# Swapping side chains on a nanobody against an OmpR/PhoB-type domain

Our target was a bacterial OmpR/PhoB-type domain-containing protein.

Target sequence: MHKNGHSSVLEVADLKMDLENYEVARGDKKIILTPTEFSLLEYLIRNRDHVVTRDSILNRVWSYESDVQTRVVDVYIGYLRKKIDKPFKNKLIHNVRGFGYTIKTT

Starting nanobody, numbered sequentially along the chain: QVQLVESGGGLVQAGGSLRLSCAASGRTSRIFATGWFRQAPGKERESVAAIVLFNGRTHYADSVKGRFTISRDNSKNTVYLQMNSLKPEDTAVYYCAATEGFSFRDPGKYEYWGQGTQVTVSS

The predicted pose of the binder on its target:
């Protein structure tokens, strides 16, 4: 079975991410992200329903730069949650203690 | 804090091909997009192509669509421009540039620039 090519829009629940225009919305609410936050969110959504480790996030988003420590992942997850989760009833980003993070509907 | 070095320019006959490389060093993890620009004598610098490094999505000027292909190898911090079916009007100095921001279609929004490599297409 052939996989389709890349979509220009990624979705989890009412969260939509437009890869062509770099726009993010949750329901009717536009969400303004920095480029780093945008890349982090894309990584989470492409791995939806799976736990991604803090090391895999660091490697994918920060390319294991020598001056960047894994705690920066927690900081940026916090920035994302403040923008896409805290204002809304249903939380999408979940911490899996000791392992990493996931984005999912349930 | 980011350095960009182009290579691969030269003289080629019309209809020929060249592959340009742009190697990045320094604090490269903050780069969102890398682009190629060109400037012919007496003309303004124009965008040619850009690639978003995280996901590989590409953007092209209309004048080069179907002839040029931008690509990246993030493990080498290198971006390539494959130029096929070259025409004399492609003659220019080619620059790679990098930006940390979303406005990668605007050459005025690029923070880091290479020194340029000459491409000359003879008729």
């Amino acid at each position: 079975m052939h996989k389709n090519g890349h979509s220009s829009v990624l979705e989890v629940a009412d969260l939509k991410m437009d890869l062509e225009n770099y726009e993010v919305a949750r329901g009717d609410k536009k969400i303004i992200l920095t480029p780093t936050e945008f890349s982090l969110l894309e990584y989470l959504i492409r791995n939806r329903d799976h736990v991604v480790t803090r090391d895999s996030i660091l490697n994918r988003v920060w390319s294991y730069e020598s001056d960047v420590q894994t705690r920066v992942v927690d900081v940026y997850i916090g920035y994302l949650r403040k923008k896409i989760d805290k204002p809304f009833k249903n939380k999408l980003i979940h911490n899996v203690r000791g392992f990493g993070y996931t984005i999912k509907t349930t | 804090q980011v350095q960009l070095v182009e290579s691969g320019g030269g003289l080629v006959q019309a209809g020929g091909s060249l592959r340009l490389s742009c190697a990045a060093s320094g604090r490269t993890s903050r780069i969102f997009a890398t682009g190629w620009f060109r400037q012919a004598p007496g003309k303004e610098r124009e965008s040619v192509a850009a690639i978003v490094l995280f996901n590989g999505r590409t953007h092209y000027a209309d004048s080069v669509k179907g002839r040029f292909t931008i690509s990246r190898d993030n493990s080498k911090n290198t971006v390539y421009l494959q130029m096929n079916s070259l025409k004399p009007e492609d003659t220019a100095v080619y620059y790679c540039a990098a930006t940390e921001g979303f406005s990668f279609r605007d050459p005025g929004k690029y923070e880091y620039w290479g020194q340029g490599t000459q491409v000359t297409v003879s008729s």

Every structure and outcome here was a computer prediction, and none was measured at the bench.

## Threonine in place of Ser29

Our first mutant, with threonine in place of Ser29 in CDR1, was predicted to weaken binding, so the starting design remained our reference, the best so far. Serine had touched the target's Trp62 and hydrogen-bonded to its Glu65. Threonine only rested against Glu65, perhaps because its extra methyl group disturbed the loop. The binder's Arg57 also lost its salt bridge to target Glu20.

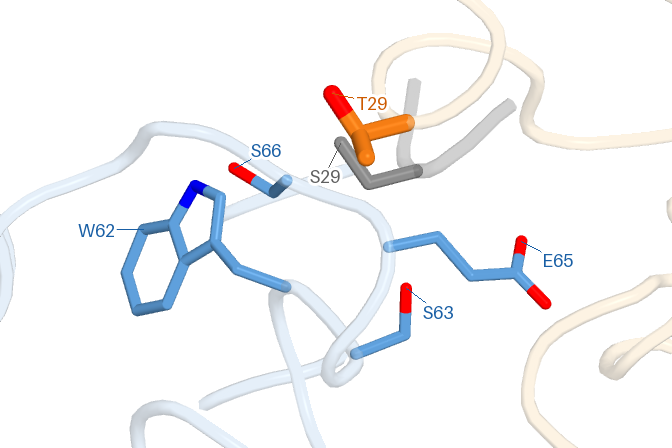
Threonine (orange) in place of Ser29 (gray), with target Trp62, Ser63, Glu65 and Ser66 in blue. These views use one predicted model apiece and draw its polar contacts as dashes; the discussion ignores those that don't recur across predictions.

## Lysine in place of Asn55

Lysine in place of Asn55, in CDR2, was far inferior by the score. Asparagine had hydrogen-bonded to the target's Glu42. You might have expected a positive charge to suit that acid, but the mutant could not be placed reliably, suggesting that length and geometry mattered more.

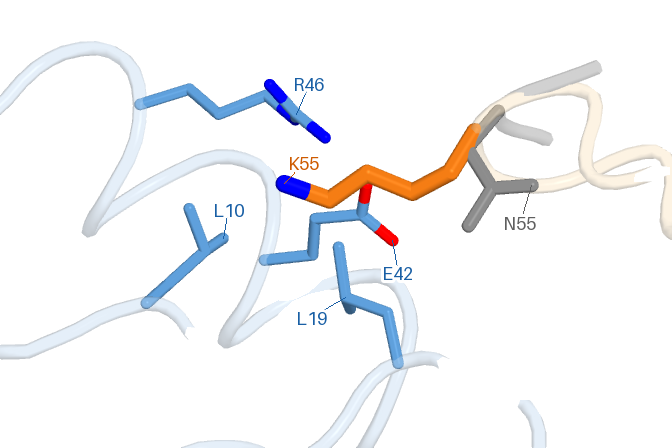
Lysine in place of Asn55, overlaid on the reference pose near target Glu42 and Arg46.

## Aspartate in place of Phe32

Aspartate in place of Phe32, in CDR1, was predicted to diminish binding sharply. The phenyl ring had lain against the target's Tyr22 and Pro35, and with aspartate no dependable complex emerged. A small, charged group was probably a poor partner for those rings.

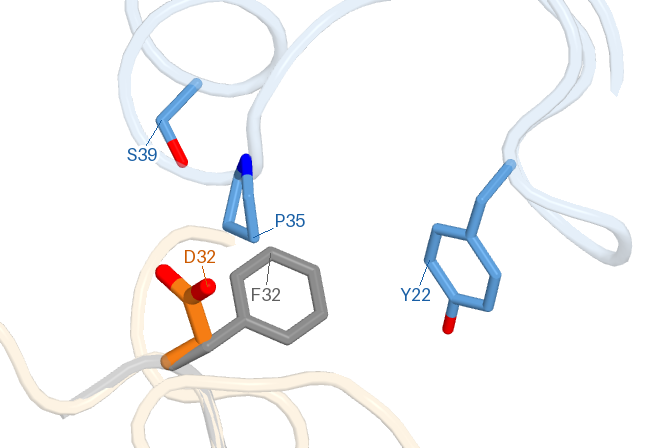
Aspartate in place of Phe32, overlaid on the reference pose beside target Tyr22 and Pro35.

## Leucine in place of Phe54

With leucine in place of Phe54, in CDR2, predicted binding weakened greatly. Phenylalanine had nestled among the target's helical residues Ser39, Glu42, Tyr43, Arg60 and Val61, its backbone hydrogen-bonding to Arg60. Leucine left the docking uncertain, so being hydrophobic was apparently not enough.

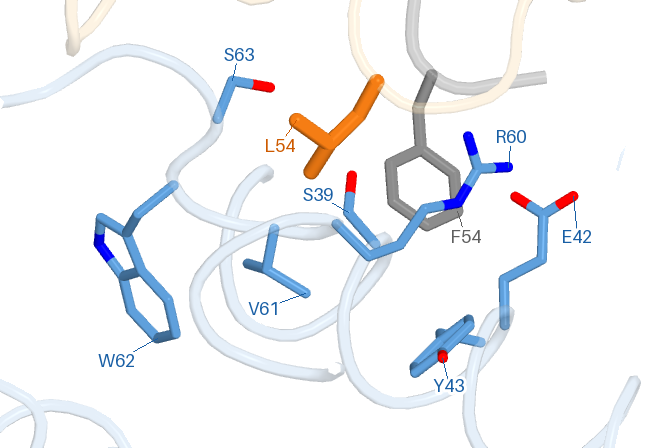
Leucine in place of Phe54, with target Ser39, Tyr43, Arg60 and Val61.

## Arginine in place of Phe54

Arginine in place of Phe54 was also far inferior by the score, and gave no trustworthy arrangement. The target's Glu42 offered an opposite charge, but its Arg60 offered a like one. Together with leucine, this suggested a site that favored a broad aromatic ring.

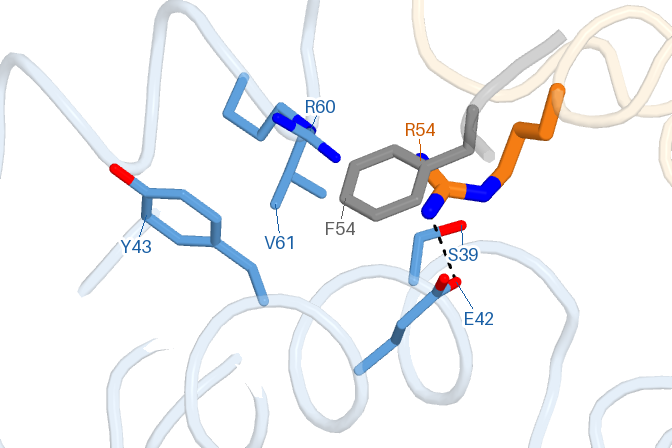
Arginine in place of Phe54, with target Glu42, Tyr43 and Arg60.

## Asparagine in place of Glu100

Asparagine in place of Glu100, in CDR3, was predicted to boost binding, and this mutant became the reference. Glutamate had only grazed the target's Pro35, whereas asparagine settled against it, plausibly because a neutral amide was easier to shield from water. Elsewhere, binder Ser29 left target Trp62, and binder Arg72 no longer sat near the like-charged target Arg60.

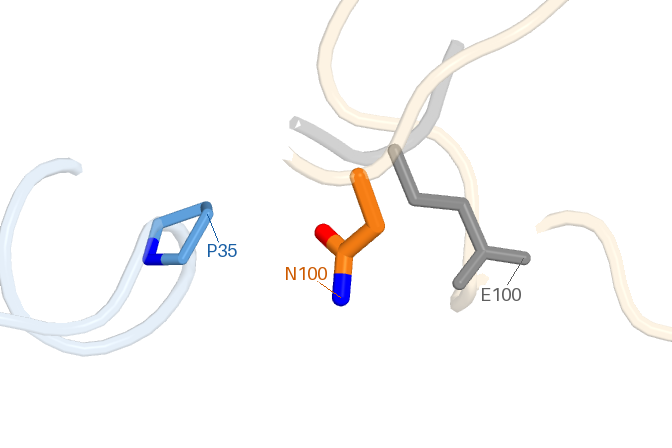
Asparagine in place of Glu100, beside target Pro35.

## Glutamate in place of Leu53

Glutamate in place of Leu53, in CDR2, was inferior by the score and was set aside. Neither residue touched the target consistently, so direct contacts offered no explanation. The cost may have been indirect, since binder Asn74 lost contact with target Tyr64, and binder Asn100 with target Pro35.

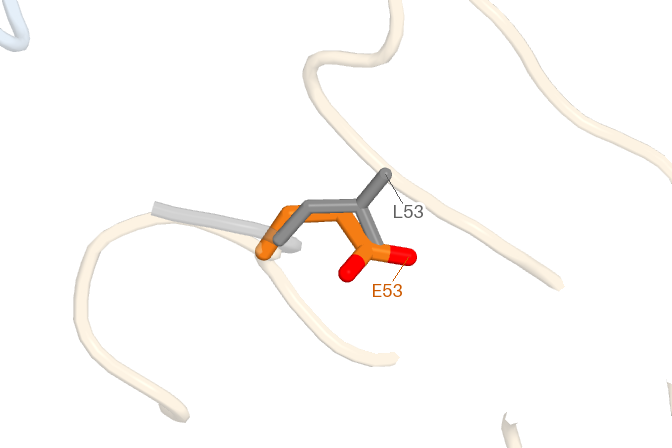
Glutamate in place of Leu53, with no target residue near enough to draw.

## Tyrosine in place of Val52

Tyrosine in place of Val52, in CDR2, was predicted to weaken binding severely. Valine had sat against the target's Tyr22, while the mutant found no convincing position. There may simply have been too little room for a ring.

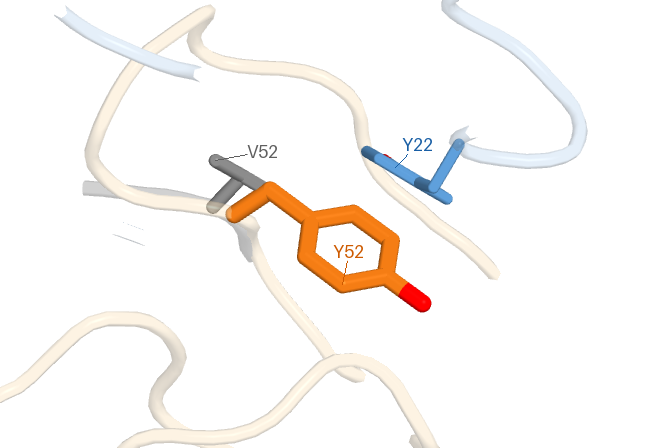
Tyrosine in place of Val52, overlaid on the reference pose beside target Tyr22.

## Serine in place of Gly101

Serine in place of Gly101, in CDR3, was predicted to strengthen binding and joined Asn100 in the reference. Both glycine and serine merely brushed the target's Pro35, and the gains appeared over in CDR1. Binder Arg27 formed a backbone-to-backbone hydrogen bond with target Ser66, while binder Arg30 bonded to the backbone of target Val61 and leaned on Glu65. In exchange, binder Ser29 loosened its hold on Glu65, and binder Val52 left target Tyr22. Restricting a flexible glycine may have reseated the loops.

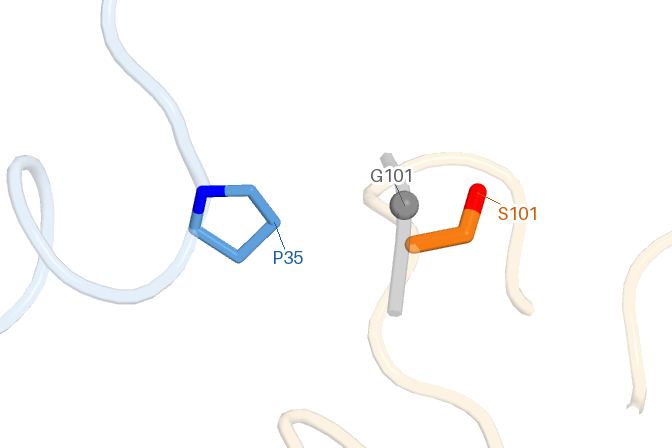
Serine in place of Gly101, beside target Pro35.

## Serine in place of Asn55

Predicted binding diminished with serine in place of Asn55. Serine, presumably too short, lost the hydrogen bond to the target's Glu42 and scarcely reached it. CDR1 rearranged too: binder Thr28 and Ser29 gained hydrogen bonds, but Arg27 and Arg30 gave up their recent gains.

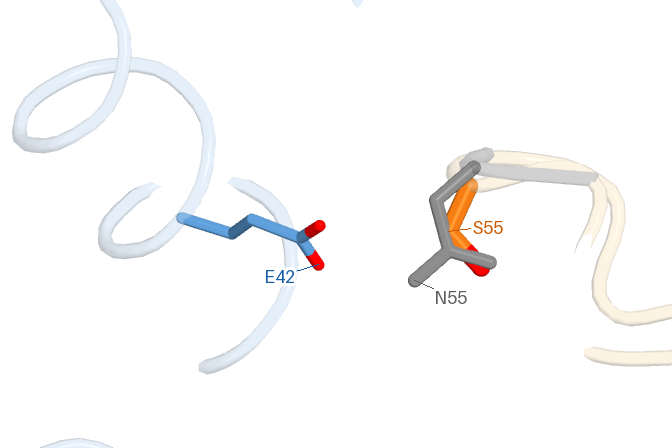
Serine in place of Asn55, beside target Glu42.

## Proline in place of Arg57

Proline in place of Arg57, in CDR2, was far inferior by the score. Arginine had lain along the target's Leu19 and formed a salt bridge with its Glu20. Proline had neither that reach nor that charge, and the complex became uncertain.

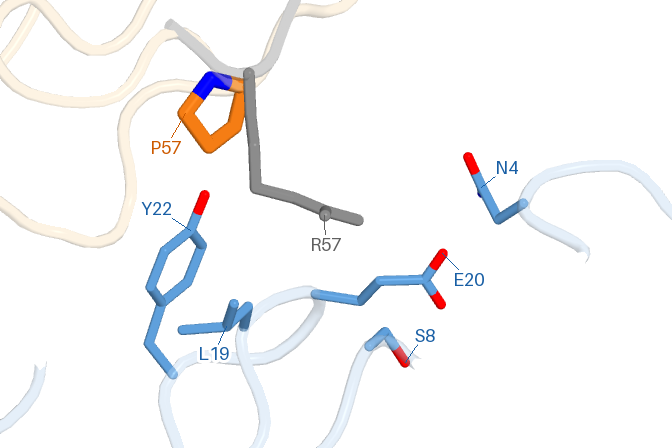
Proline in place of Arg57, overlaid on the reference pose near target Leu19 and Glu20.

## Threonine in place of Arg57

Threonine in place of Arg57 was likewise predicted to diminish binding greatly, with no reliable docking. Because threonine lacked proline's backbone constraint, the likelier shared cause was losing arginine's hold on the target's Leu19 and Glu20.

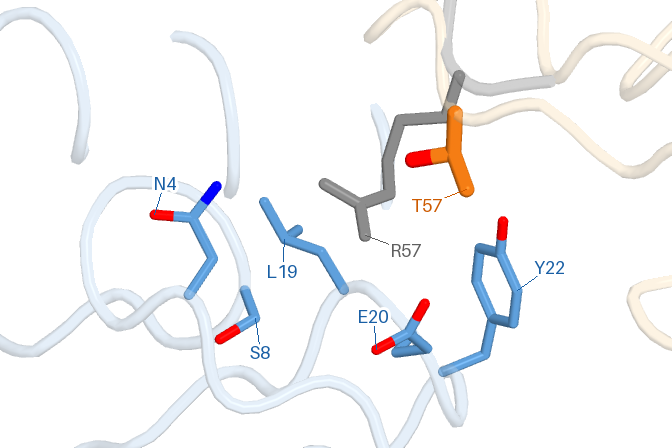
Threonine in place of Arg57, near target Leu19 and Glu20.

## Lysine in place of Arg30, methionine in place of Phe54

Lysine in place of Arg30, together with methionine in place of Phe54, was predicted to weaken binding markedly. Arginine had touched the target's Thr36 and Glu65 and hydrogen-bonded to its Ser39 and Val61, whereas lysine made no lasting contact. Methionine kept the target's Ser39 and Arg60 but lost Glu42, Tyr43 and Val61. Both swaps replaced a flat group with a flexible chain end, and either could have caused the drop.

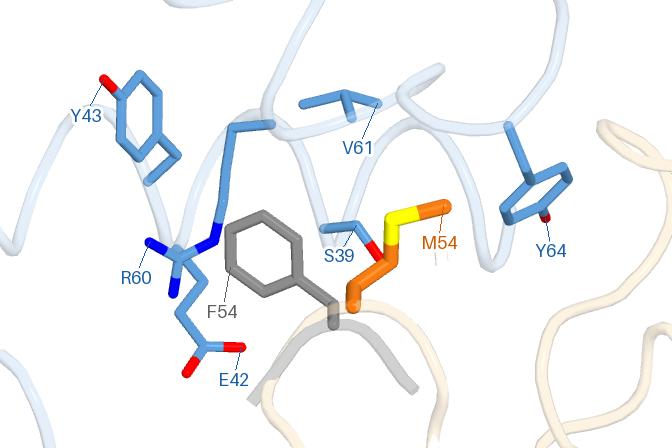
Methionine in place of Phe54, with target Ser39, Glu42, Tyr43, Arg60 and Val61.

## Threonine in place of Ser29, glutamate in place of Leu53

The mutant with threonine in place of Ser29 and glutamate in place of Leu53 was superior by the score, and both swaps entered the reference. By now Ser29 only skimmed the target's Glu65, as did threonine, so there was probably less to lose. Leu53 had come to rest on target Tyr64, and glutamate kept that contact despite the like charge of Glu65 nearby.

Meanwhile, the binder's framework Arg72 left the vicinity of target Arg60 and hydrogen-bonded to Tyr64, and binder Arg30 settled against target Val61. Remember that each swap alone had been inferior in an earlier reference. We could not tell whether the pairing or the changed background made the difference.

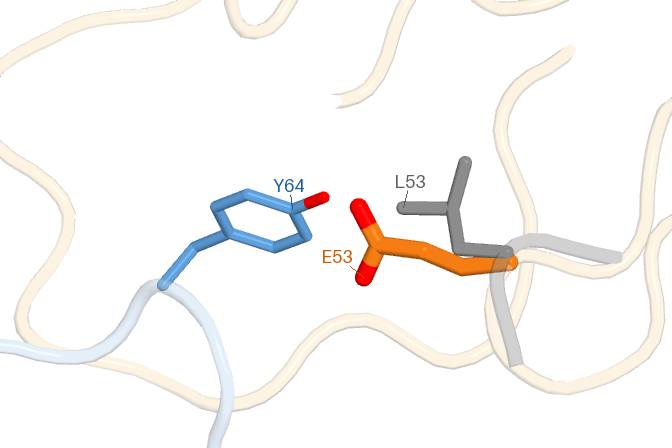
Glutamate in place of Leu53, beside target Tyr64.

## Serine in place of Thr29, arginine in place of Asn55

Serine in place of Thr29, with arginine in place of Asn55, was predicted to diminish binding steeply. The nanobody's placement became unreliable. Threonine had hardly met the target's Glu65, while asparagine had bonded to its Glu42. That, and the earlier lysine result, made arginine the likelier cause, though it was not tested alone.

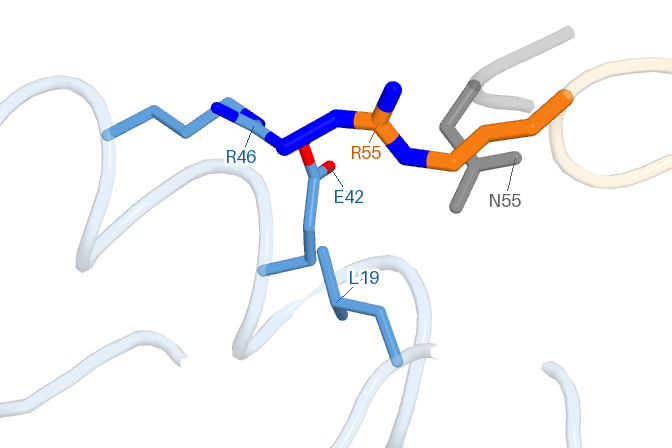
Arginine in place of Asn55, with target Leu19, Glu42 and Arg46.

## Aspartate in place of Phe32, valine in place of Asn55

Combining aspartate in place of Phe32 with valine in place of Asn55 was far inferior by the score, and yielded no credible complex. Gone were the ring that met the target's Tyr22 and Pro35 and the amide that bonded to its Glu42. Aspartate had already been costly alone, so we learned little about valine.

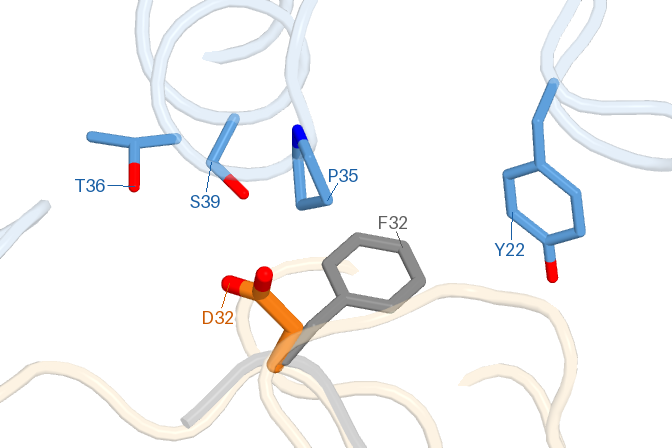
Aspartate in place of Phe32, overlaid on the reference pose near target Tyr22, Pro35, Thr36 and Ser39.

## Glutamine in place of both Glu53 and Asn55

Glutamine in place of both Glu53 and Asn55 was predicted to weaken binding greatly. Gln53 lost the target's Tyr64, and Gln55 touched target Glu42 without a hydrogen bond. The nanobody shifted, and its Arg27 let go of target Tyr64, Glu65 and Ser66. An amide just one carbon longer may have fitted poorly at position 55, but the two swaps could not be separated.

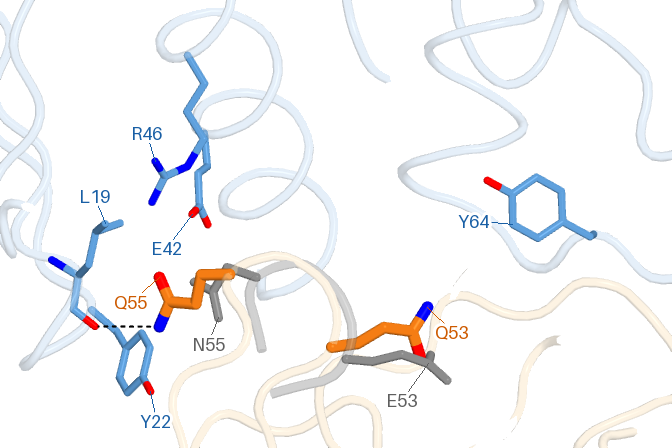
Glutamine in place of both Glu53 and Asn55, with target Glu42, Arg46 and Tyr64.

## The design we ended with

The best design carried threonine in place of Ser29, glutamate in place of Leu53, asparagine in place of Glu100 and serine in place of Gly101. It was far superior to the start by the score, and its interface was predicted with confidence.

Final sequence: QVQLVESGGGLVQAGGSLRLSCAASGRTTRIFATGWFRQAPGKERESVAAIVEFNGRTHYADSVKGRFTISRDNSKNTVYLQMNSLKPEDTAVYYCAATNSFSFRDPGKYEYWGQGTQVTVSS

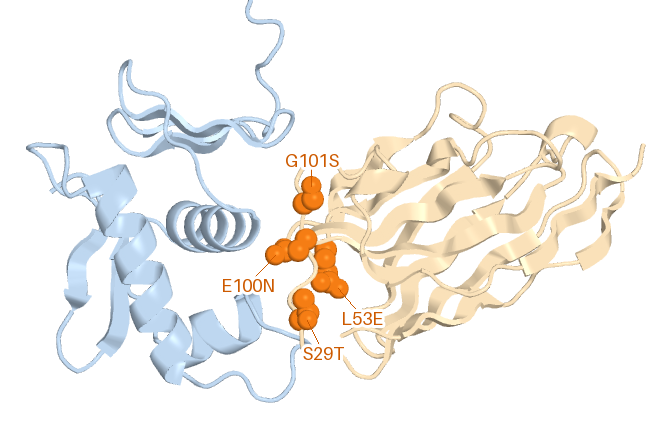
The whole final complex, with the target pale blue, the binder pale orange and the swapped side chains as orange spheres.

So what did this target want? The predictions favored an aromatic core, with binder Phe54 against the helices around target Tyr43 and Val61, and binder Phe32 on target Tyr22 and Pro35. The binder's Phe102 and Phe104 also met Tyr22, though neither was varied.

Around that core, they favored a compact asparagine at binder position 55, bonding to target Glu42, and a long arginine at 57, along target Leu19, although its salt bridge to Glu20 was not among the final contacts. Binder Arg30 supplied hydrogen bonds to target Ser39 and Val61, and binder Arg27, Glu53, Arg72 and Asn74 gathered around target Tyr64. In CDR3, small, neutral, polar residues were preferred at 100 and 101.

The predictions argued against replacing the binder's rings at 32 and 54, adding a bulky ring at 52, lengthening or shortening the side chain at 55, or removing arginine at 57. At 29 and 53, the preferred side chain depended on the rest of the nanobody.